Q: An arginine stands at the end of a strand, among largely hydrophobic neighbours, on the probable diguanylate cyclase DgcQ from Pseudomonadota. That surface is the target of a 63-residue minibinder.

Target sequence: MLIIDIDHFKSINDTWGHDVGDEAIIALTRQLQITLRGSDIIGRFGGDEFAVIMCGTPADSAITAMSRVHERLNTLRLPGAPQVMLRISVGVAPLTPQIGHYREWLKSADMALYKAKNAGRNRTEVAA

Starting binder: MIRLRPRYFDNGEVELIFEDDDGRTKSIIYKESDLDPKTGVFKKAFFEKIIEKYDEALQLLRQ

The predicted pose of the binder on its target:
């Protein structure tokens, strides 16, 4: 389970308008689709929050996939605002035998996301 | 291990099939209205149903 949040999305909207915020959302979606497999499941949880299920995928492979997304975002420019540096924070929670319910799995990923934001954003953190 | 495979229907609906190594399956069907129109990925409410179905498939493995 991955939870993904656009860094400083409110600031993008406030500075550049909602059309540029929408460009950021669409651009991130495209980078996820390019990097992830057809068997991976992507959902939009909010304005700037996404979730991903990578079926049968170990945490190390999820980290590698997100490293590729981070790298591609480094060179990405939004047409409506080429000055915007689109960055994300990612929380990764592997499914373990100790997780008895999917809500525990979601909570674990969300805590890892919180850790990524507190560690300076623009990074991926994995649940312990 | 749970693997995901799609099954496409002529009416535009898609079945997401979660299959274990023993050939046991759980599945869920989605249609265009379950997708976010801006991005084409799943809406939150339907993604949560997918998680529930994936969890059901995992429970089969634990039996």
């Amino acid at each position: 389970m991955l939870i993904i949040d656009i860094d400083h999305f409110k600031s993008i909207n406030d500075t550049w308008g909602h059309d540029v915020g929408d460009e950021a959302i669409i651009a991130l979606t495209r980078q996820l689709q390019i990097t992830l497999r057809g068997s991976d499941i992507i959902g939009r949880f909010g304005g700037d929050e996404f979730a991903v299920i990578m079926c049968g995928t170990p945490a190390d492979s999820a980290i590698t996939a997100m490293s590729r997304v981070h790298e591609r975002l480094n060179t990405l420019r939004l047409p409506g605002a080429p000055q915007v540096m689109l960055r994300i924070s990612v929380g990764v929670a592997p499914l373990t035998p100790q997780i008895g319910h999917y809500r525990e799995w979601l909570k674990s990923a969300d805590m890892a996301l919180y850790k990524a934001k507190n560690a300076g954003r623009n990074r991926t953190e994995v649940a312990a | 291990m749970i693997r995901l495979r799609p099954r496409y229907f002529d009416n535009g609906e898609v079945e997401l099939i979660f299959e274990d190594d023993d050939g046991r399956t759980k599945s869920i069907i989605y249609k265009e209205s379950d997708l976010d129109p801006k991005t084409g990925v799943f809406k939150k409410a339907f993604f949560e149903k997918i998680i529930e179905k994936y969890d059901e498939a995992l429970q089969l493995l634990r039996q």

How do they meet?

A: The arginine, target R44, pairs with D36 in a binder loop, while the binder's helix and strands cover the adjoining surface. All structures and binding outcomes here come from computed models, not measurements. Each variant is compared with the parent sequence, the best design up to that point.

Q: In the binder's loop, K38 forms a salt bridge with target D22 and touches I26, while T39 rests on target T29. Assume K38D/T39A is introduced. Is binding predicted to drop?

A: Yes, it is predicted to drop. Both new residues only graze the target. Losing the salt bridge and the packing against the target helix probably contributes.

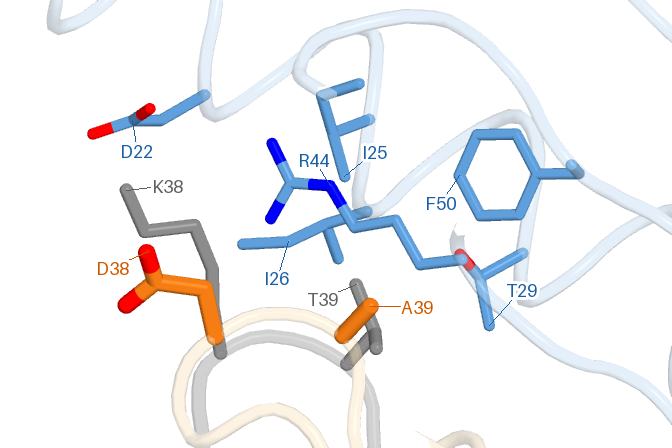
K38D/T39A, with old side chains gray, new ones orange, and target residues including D22, I26, T29 and R44 blue. Dashes in these pictures mark polar contacts in a single prediction; a bond that most other predictions lack is treated as absent in the text.

Q: F18, on the binder's second strand, touches target I41 and C55; R62, on its helix, hydrogen-bonds to the backbone of target I99. How should F18I/R62K rank against the parent sequence?

A: Far below it in predicted binding. K62 keeps the hydrogen bond, but I18 makes no consistent contact, which points toward the missing ring as the cause.

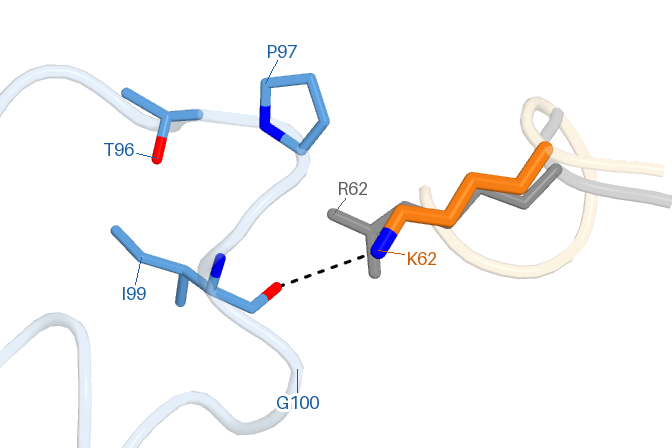
R62K beside target T96, P97, I99 and G100.

Q: L4, on the binder's first strand, lies against target S39 and I41, and T39 against target T29. Is the interaction likely to be reinforced by L4Q/T39E?

A: No, it is likely undermined. Q4 hydrogen-bonds to the backbone of target S39, and E39 forms a salt bridge with target R44. These gains may not repay the packing lost on target I41 and by binder K38.

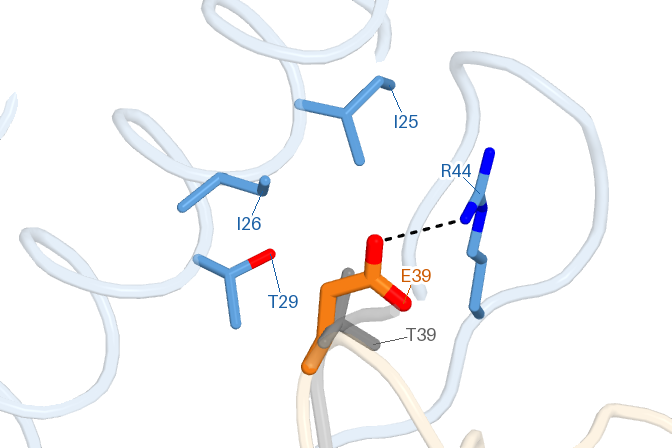
T39E beside target I25, I26, T29 and R44.

Q: L4F/K44I changes that leucine and the binder's helical K44, which touches target F45 and shares a backbone hydrogen bond with target R44. Is binding predicted to drop?

A: Yes, it is predicted to drop sharply. Both new residues keep the old contacts, though binder E52 loses its hydrogen bond to target Y102. The contacts do not explain so large a fall.

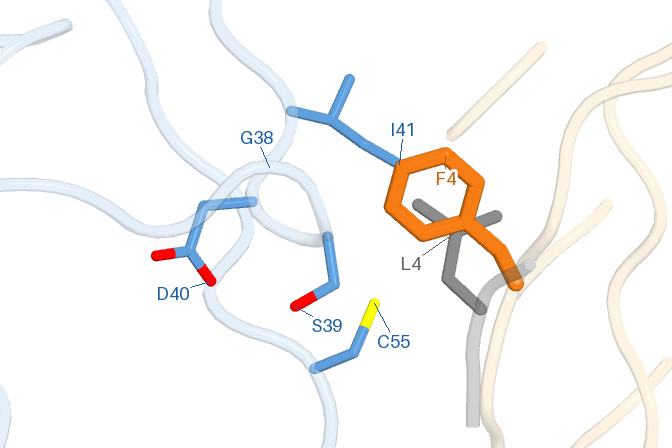
L4F beside target S39, I41 and C55.

Q: Binder D36 forms the salt bridge with target R44. F42, in the same loop, touches target I41 and pairs its backbone with target I42 and R44. Where should D36V/F42N rank?

A: Far below the parent sequence, with no reliable binding arrangement predicted. Removing a charge pair and an aromatic side chain together may leave the loop poorly anchored.

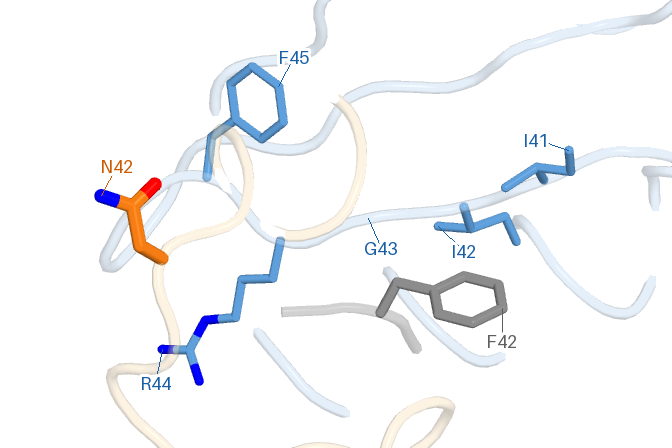
F42N, with the variant laid onto the earlier design's pose, beside target I41 through F45.

Q: F42P/D55I replaces that phenylalanine and the binder's helical D55, which only brushes target H101 and Y102. Is the interaction likely to be reinforced?

A: No, it is likely weakened, although I55 settles against target H101, Y102 and W105. P42 keeps the backbone bond to target R44 but loses the one to I42, plausibly because proline has no amide hydrogen to donate.

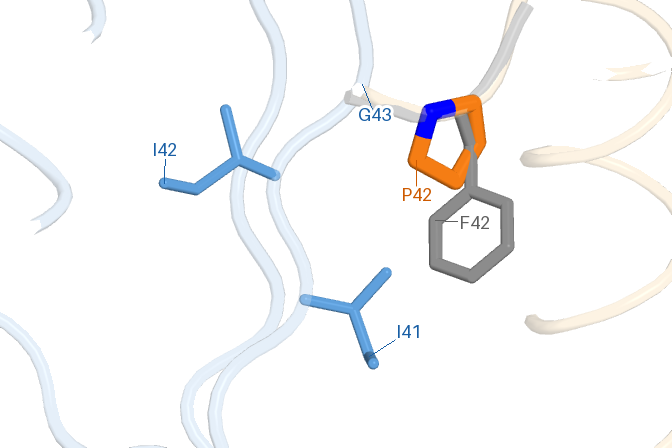
F42P beside target I41, I42 and G43.

Q: F47, on the binder's helix, nestles among target I41 to G43, F45 and A51 to I53. Suppose it changes along with the strand-pairing F42, in F42M/F47Q. Is binding predicted to fall?

A: Yes, the predicted fall is large, and the binder cannot be placed with confidence. Polar glutamine probably suits this hydrophobic patch poorly, though M42 may share the blame.

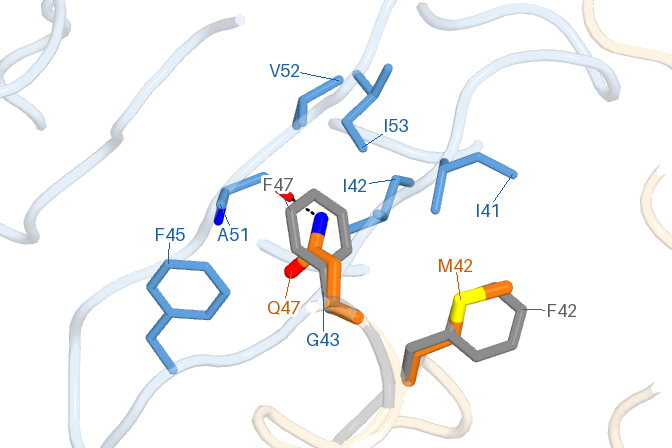
F42M/F47Q beside target I41, F45, A51 and I53.

Q: Farther along the binder's helix, Y54 contacts target I53, C55 and W105. How should F47I/Y54V, which also changes the ring in that patch, rank?

A: Below the parent sequence in predicted binding. I47 reaches only target G43 and F45, and V54 just grazes target L95. Both remain hydrophobic but seem too small to replace the rings.

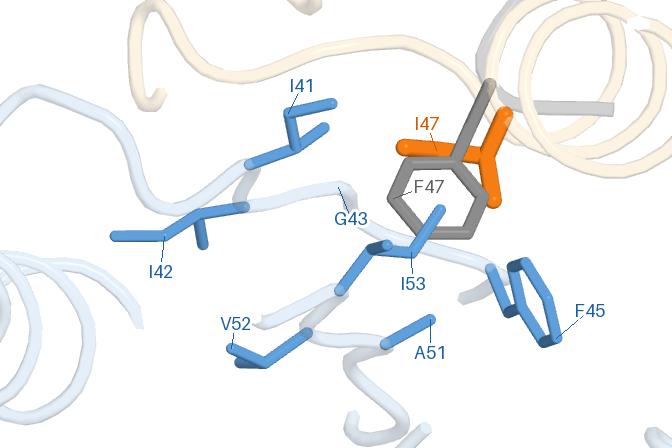
F47I beside target G43, F45, A51 and I53.

Q: P6, on the binder's first strand, has no lasting contact. K38 pairs with target D22 but also lies near the positive R44. Is P6R/K38F likely to reinforce the interaction?

A: Yes, it is likely reinforced, and this becomes the parent sequence. R6 hydrogen-bonds to the backbone of target G38, and F38 lies across target D22, I25 and I26. The new bond, the hydrophobic packing and relief of charge repulsion could each help.

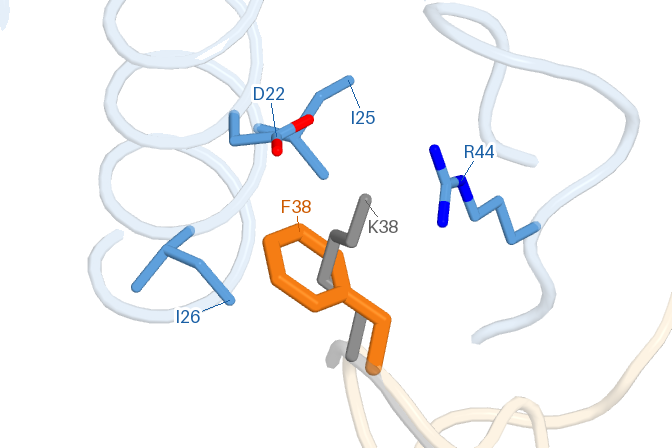
K38F beside target D22, I25, I26 and R44.

Q: Assume D36Y/Y54I replaces the binder's salt bridge to target R44 and its ring against target I53, C55 and W105. Is binding predicted to drop?

A: Yes, a drop is predicted. Y36 leans on target R44 without a matching charge, I54 retains only target I53, and binder F38 loses its packing. Both loop and helix appear to fit less well.

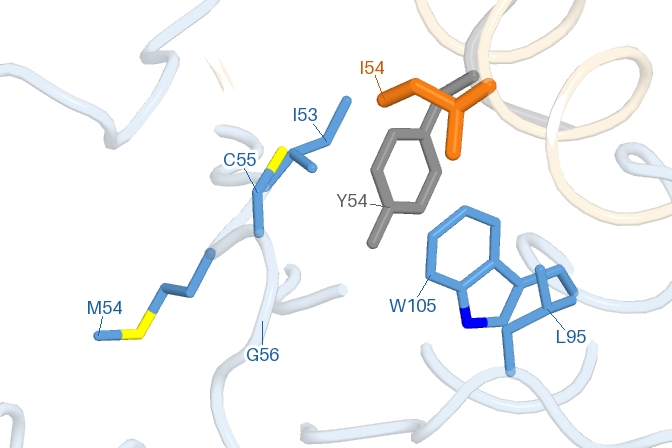
Y54I beside target I53, C55, L95 and W105.

Q: I29, on the binder's third strand, makes no regular contact, while helical L58 touches target L95. How should I29Y/L58A rank?

A: About level in predicted binding, so the parent sequence stays. Y29 also lacks a regular contact, and A58 scarcely reaches target L95, suggesting that the leucine's contact adds little.

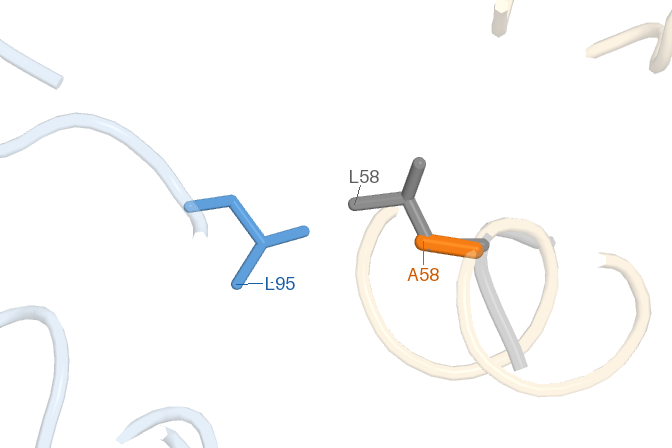
L58A beside target L95.

Q: In the parent sequence, D55 only skims target G100 to Y102, and R62 skims the target loop around P97. Is D55H/R62W likely to strengthen the interaction?

A: Yes, it is predicted to, and both substitutions are carried forward. H55 fits against target L95 and I99 to H101, hydrogen-bonding to the I99 backbone, while W62 covers target L95 to P97. Rings seem to suit this loop better than the charged side chains do.

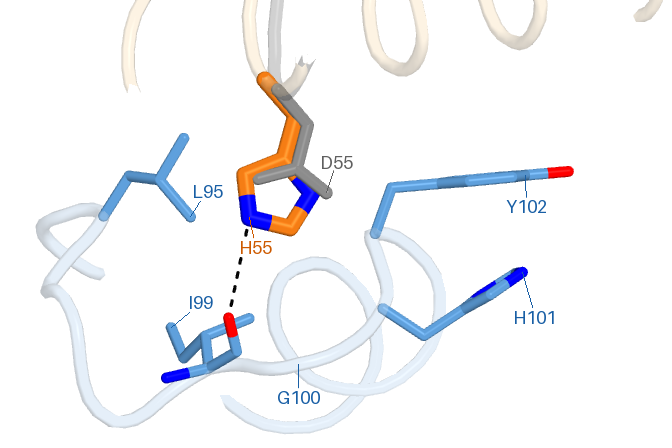
D55H beside target L95, I99, G100 and H101.

Q: Suppose T39S/W62S shrinks that tryptophan and the binder threonine resting on target T29. Is binding predicted to drop?

A: Yes, it is expected to drop. S39 hardly reaches target T29, and S62 has no stable contact. Serine probably offers too little surface at one or both positions.

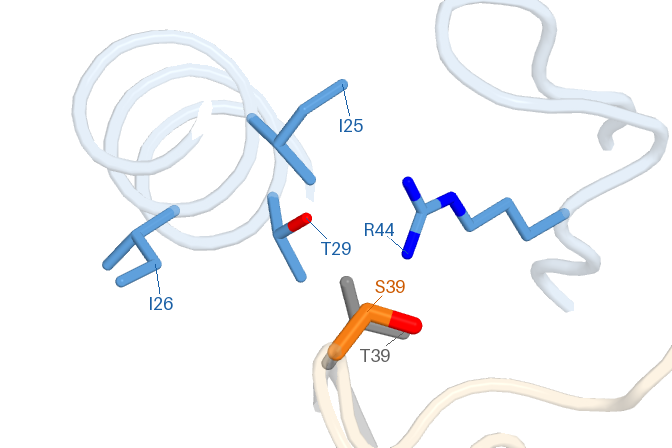
T39S beside target I25, I26, T29 and R44.

Q: Binder F47 fills the patch on the target's strands, and W62 covers target L95 to P97. Where should F47I/W62R rank?

A: Below the parent sequence, by prediction. I47 again touches only target G43 and F45, and R62 finds no steady partner. Lost aromatic packing is the likely cost.

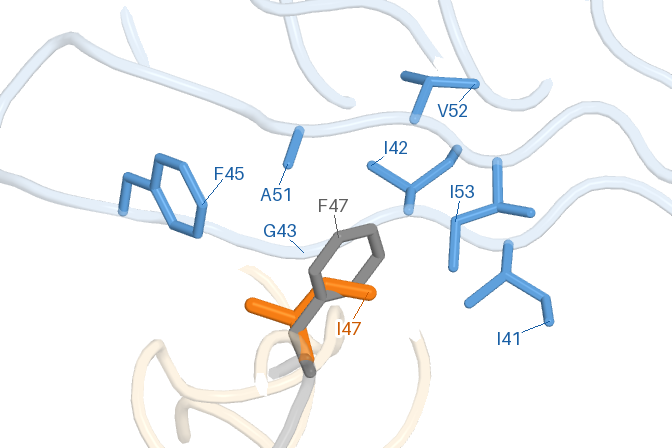
F47I beside target I41, G43, F45 and I53.

Q: Binder L4 and F18 both touch target I41, with target S39 and C55 as their respective other contacts. Is L4H/F18R likely to reinforce the interaction?

A: No, it is likely to be severely undermined. H4 touches target G38 and S39, R18 lies on target S39 and I41, and binder R6 and Y54 lose their hydrogen bonds to the target backbone. A charge against hydrophobic I41 may be costly.

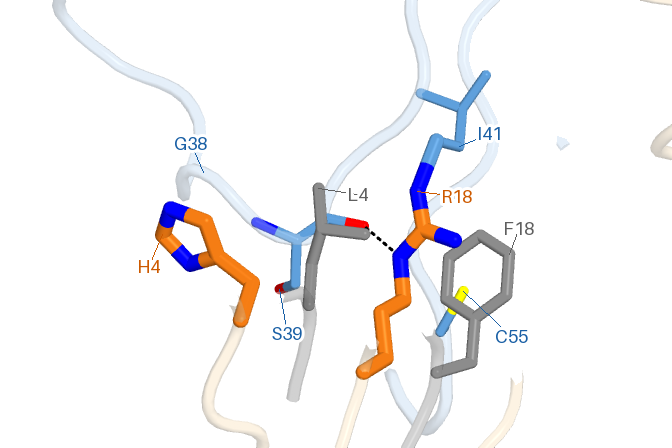
L4H/F18R, with the old binder laid onto the new pose, beside target G38, S39, I41 and C55.

Q: On the binder's helix, L58 touches target L95 and L61 has no persistent contact. Assume L58A/L61A is introduced. Is binding predicted to drop?

A: No, it is predicted to rise, making this the parent sequence. The alanines contribute almost no contact, but binder I2 gains a backbone hydrogen bond with target G56, and L4 reaches target C55. The binder may sit a little differently. Since L58A with I29Y comes out level, L58A alone cannot be credited.

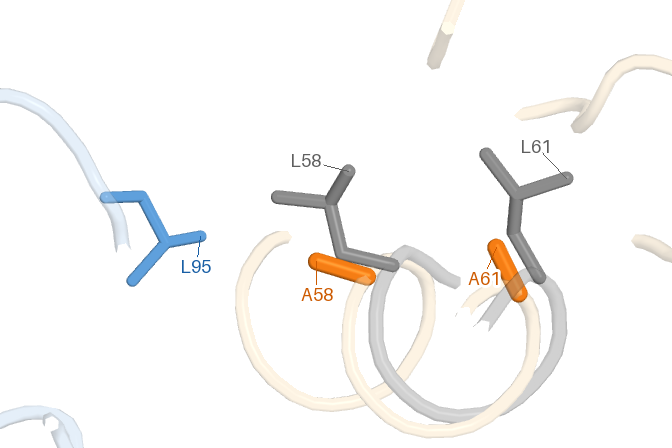
L58A/L61A beside target L95.

Q: Binder A58 now just brushes target L95, and F47 still occupies its hydrophobic patch. How should F47W/A58W rank?

A: Below the parent sequence in predicted binding. W47 keeps the patch and hydrogen-bonds to the backbone of target I41, while W58 covers target L95 to P97. However, binder I51 loses target M1 and W105, and binder W62 loses L95, so the larger rings may crowd their neighbours.

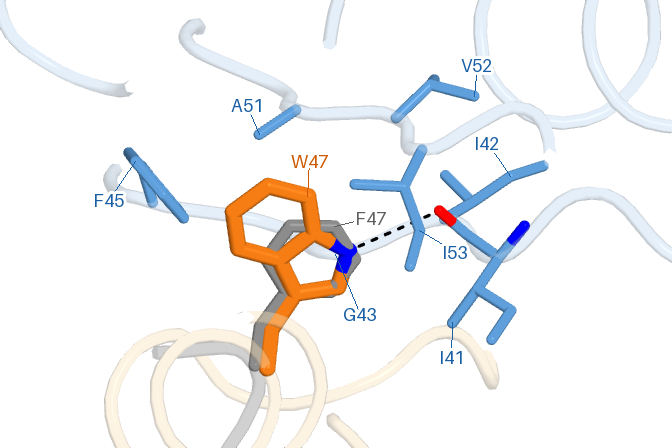
F47W beside target I41, F45, A51 and I53.

Q: Binder F42 pairs with the target strand. Y54 touches target I53, C55, L95 and W105 and hydrogen-bonds to the G56 backbone. Is F42D/Y54S likely to reinforce the interaction?

A: No, it is likely to be greatly weakened. Both new residues make only glancing contact, the backbone pairing at position 42 disappears, and binder D36 loses its salt bridge. Loop and helix probably each lose an anchor.

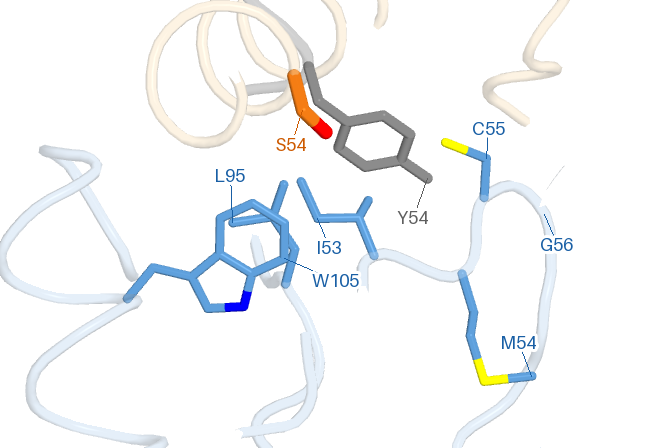
Y54S beside target I53, C55, G56, L95 and W105.

Q: Which design comes out best overall?

A: The one carrying P6R/K38F/D55H/L58A/L61A/R62W. It is predicted to bind far better than the start, with a confidently modelled interface.

Its sequence: MIRLRRRYFDNGEVELIFEDDDGRTKSIIYKESDLDPFTGVFKKAFFEKIIEKYHEAAQLAWQ

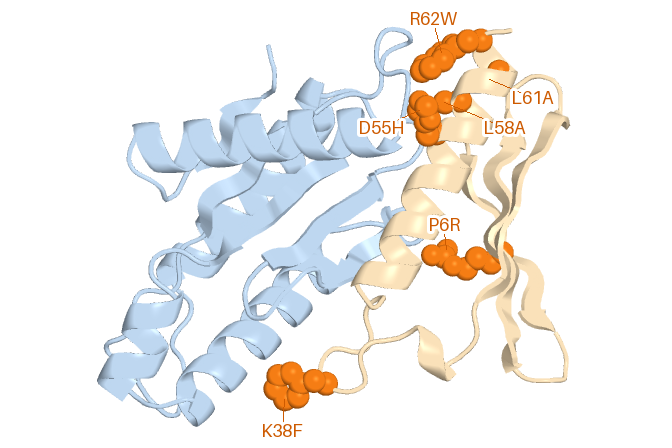
The whole final complex, with the target pale blue, the binder pale orange, and side chains that differ from the start as orange spheres.

Q: What does this target want from a binder?

A: The predictions favor a hydrophobic core over the target's strands around I41 and I53, built from binder F18, F42, F47 and Y54, with L4, I50 and I51 alongside. They also favor backbone pairing from binder positions 42 and 44, and an acidic residue at 36 facing target R44. At the edges, they prefer phenylalanine at 38 against the target helix, arginine at 6 reaching the target backbone, and histidine at 55 and tryptophan at 62 on the target loop from L95 to H101, with small residues at 58 and 61.

Because the substitutions come in pairs, individual roles remain inferences. Still, the predictions argue against shrinking the core rings, placing polar or charged side chains on target I41, putting proline in the backbone pairing, or enlarging binder positions 47 and 58 together to tryptophan.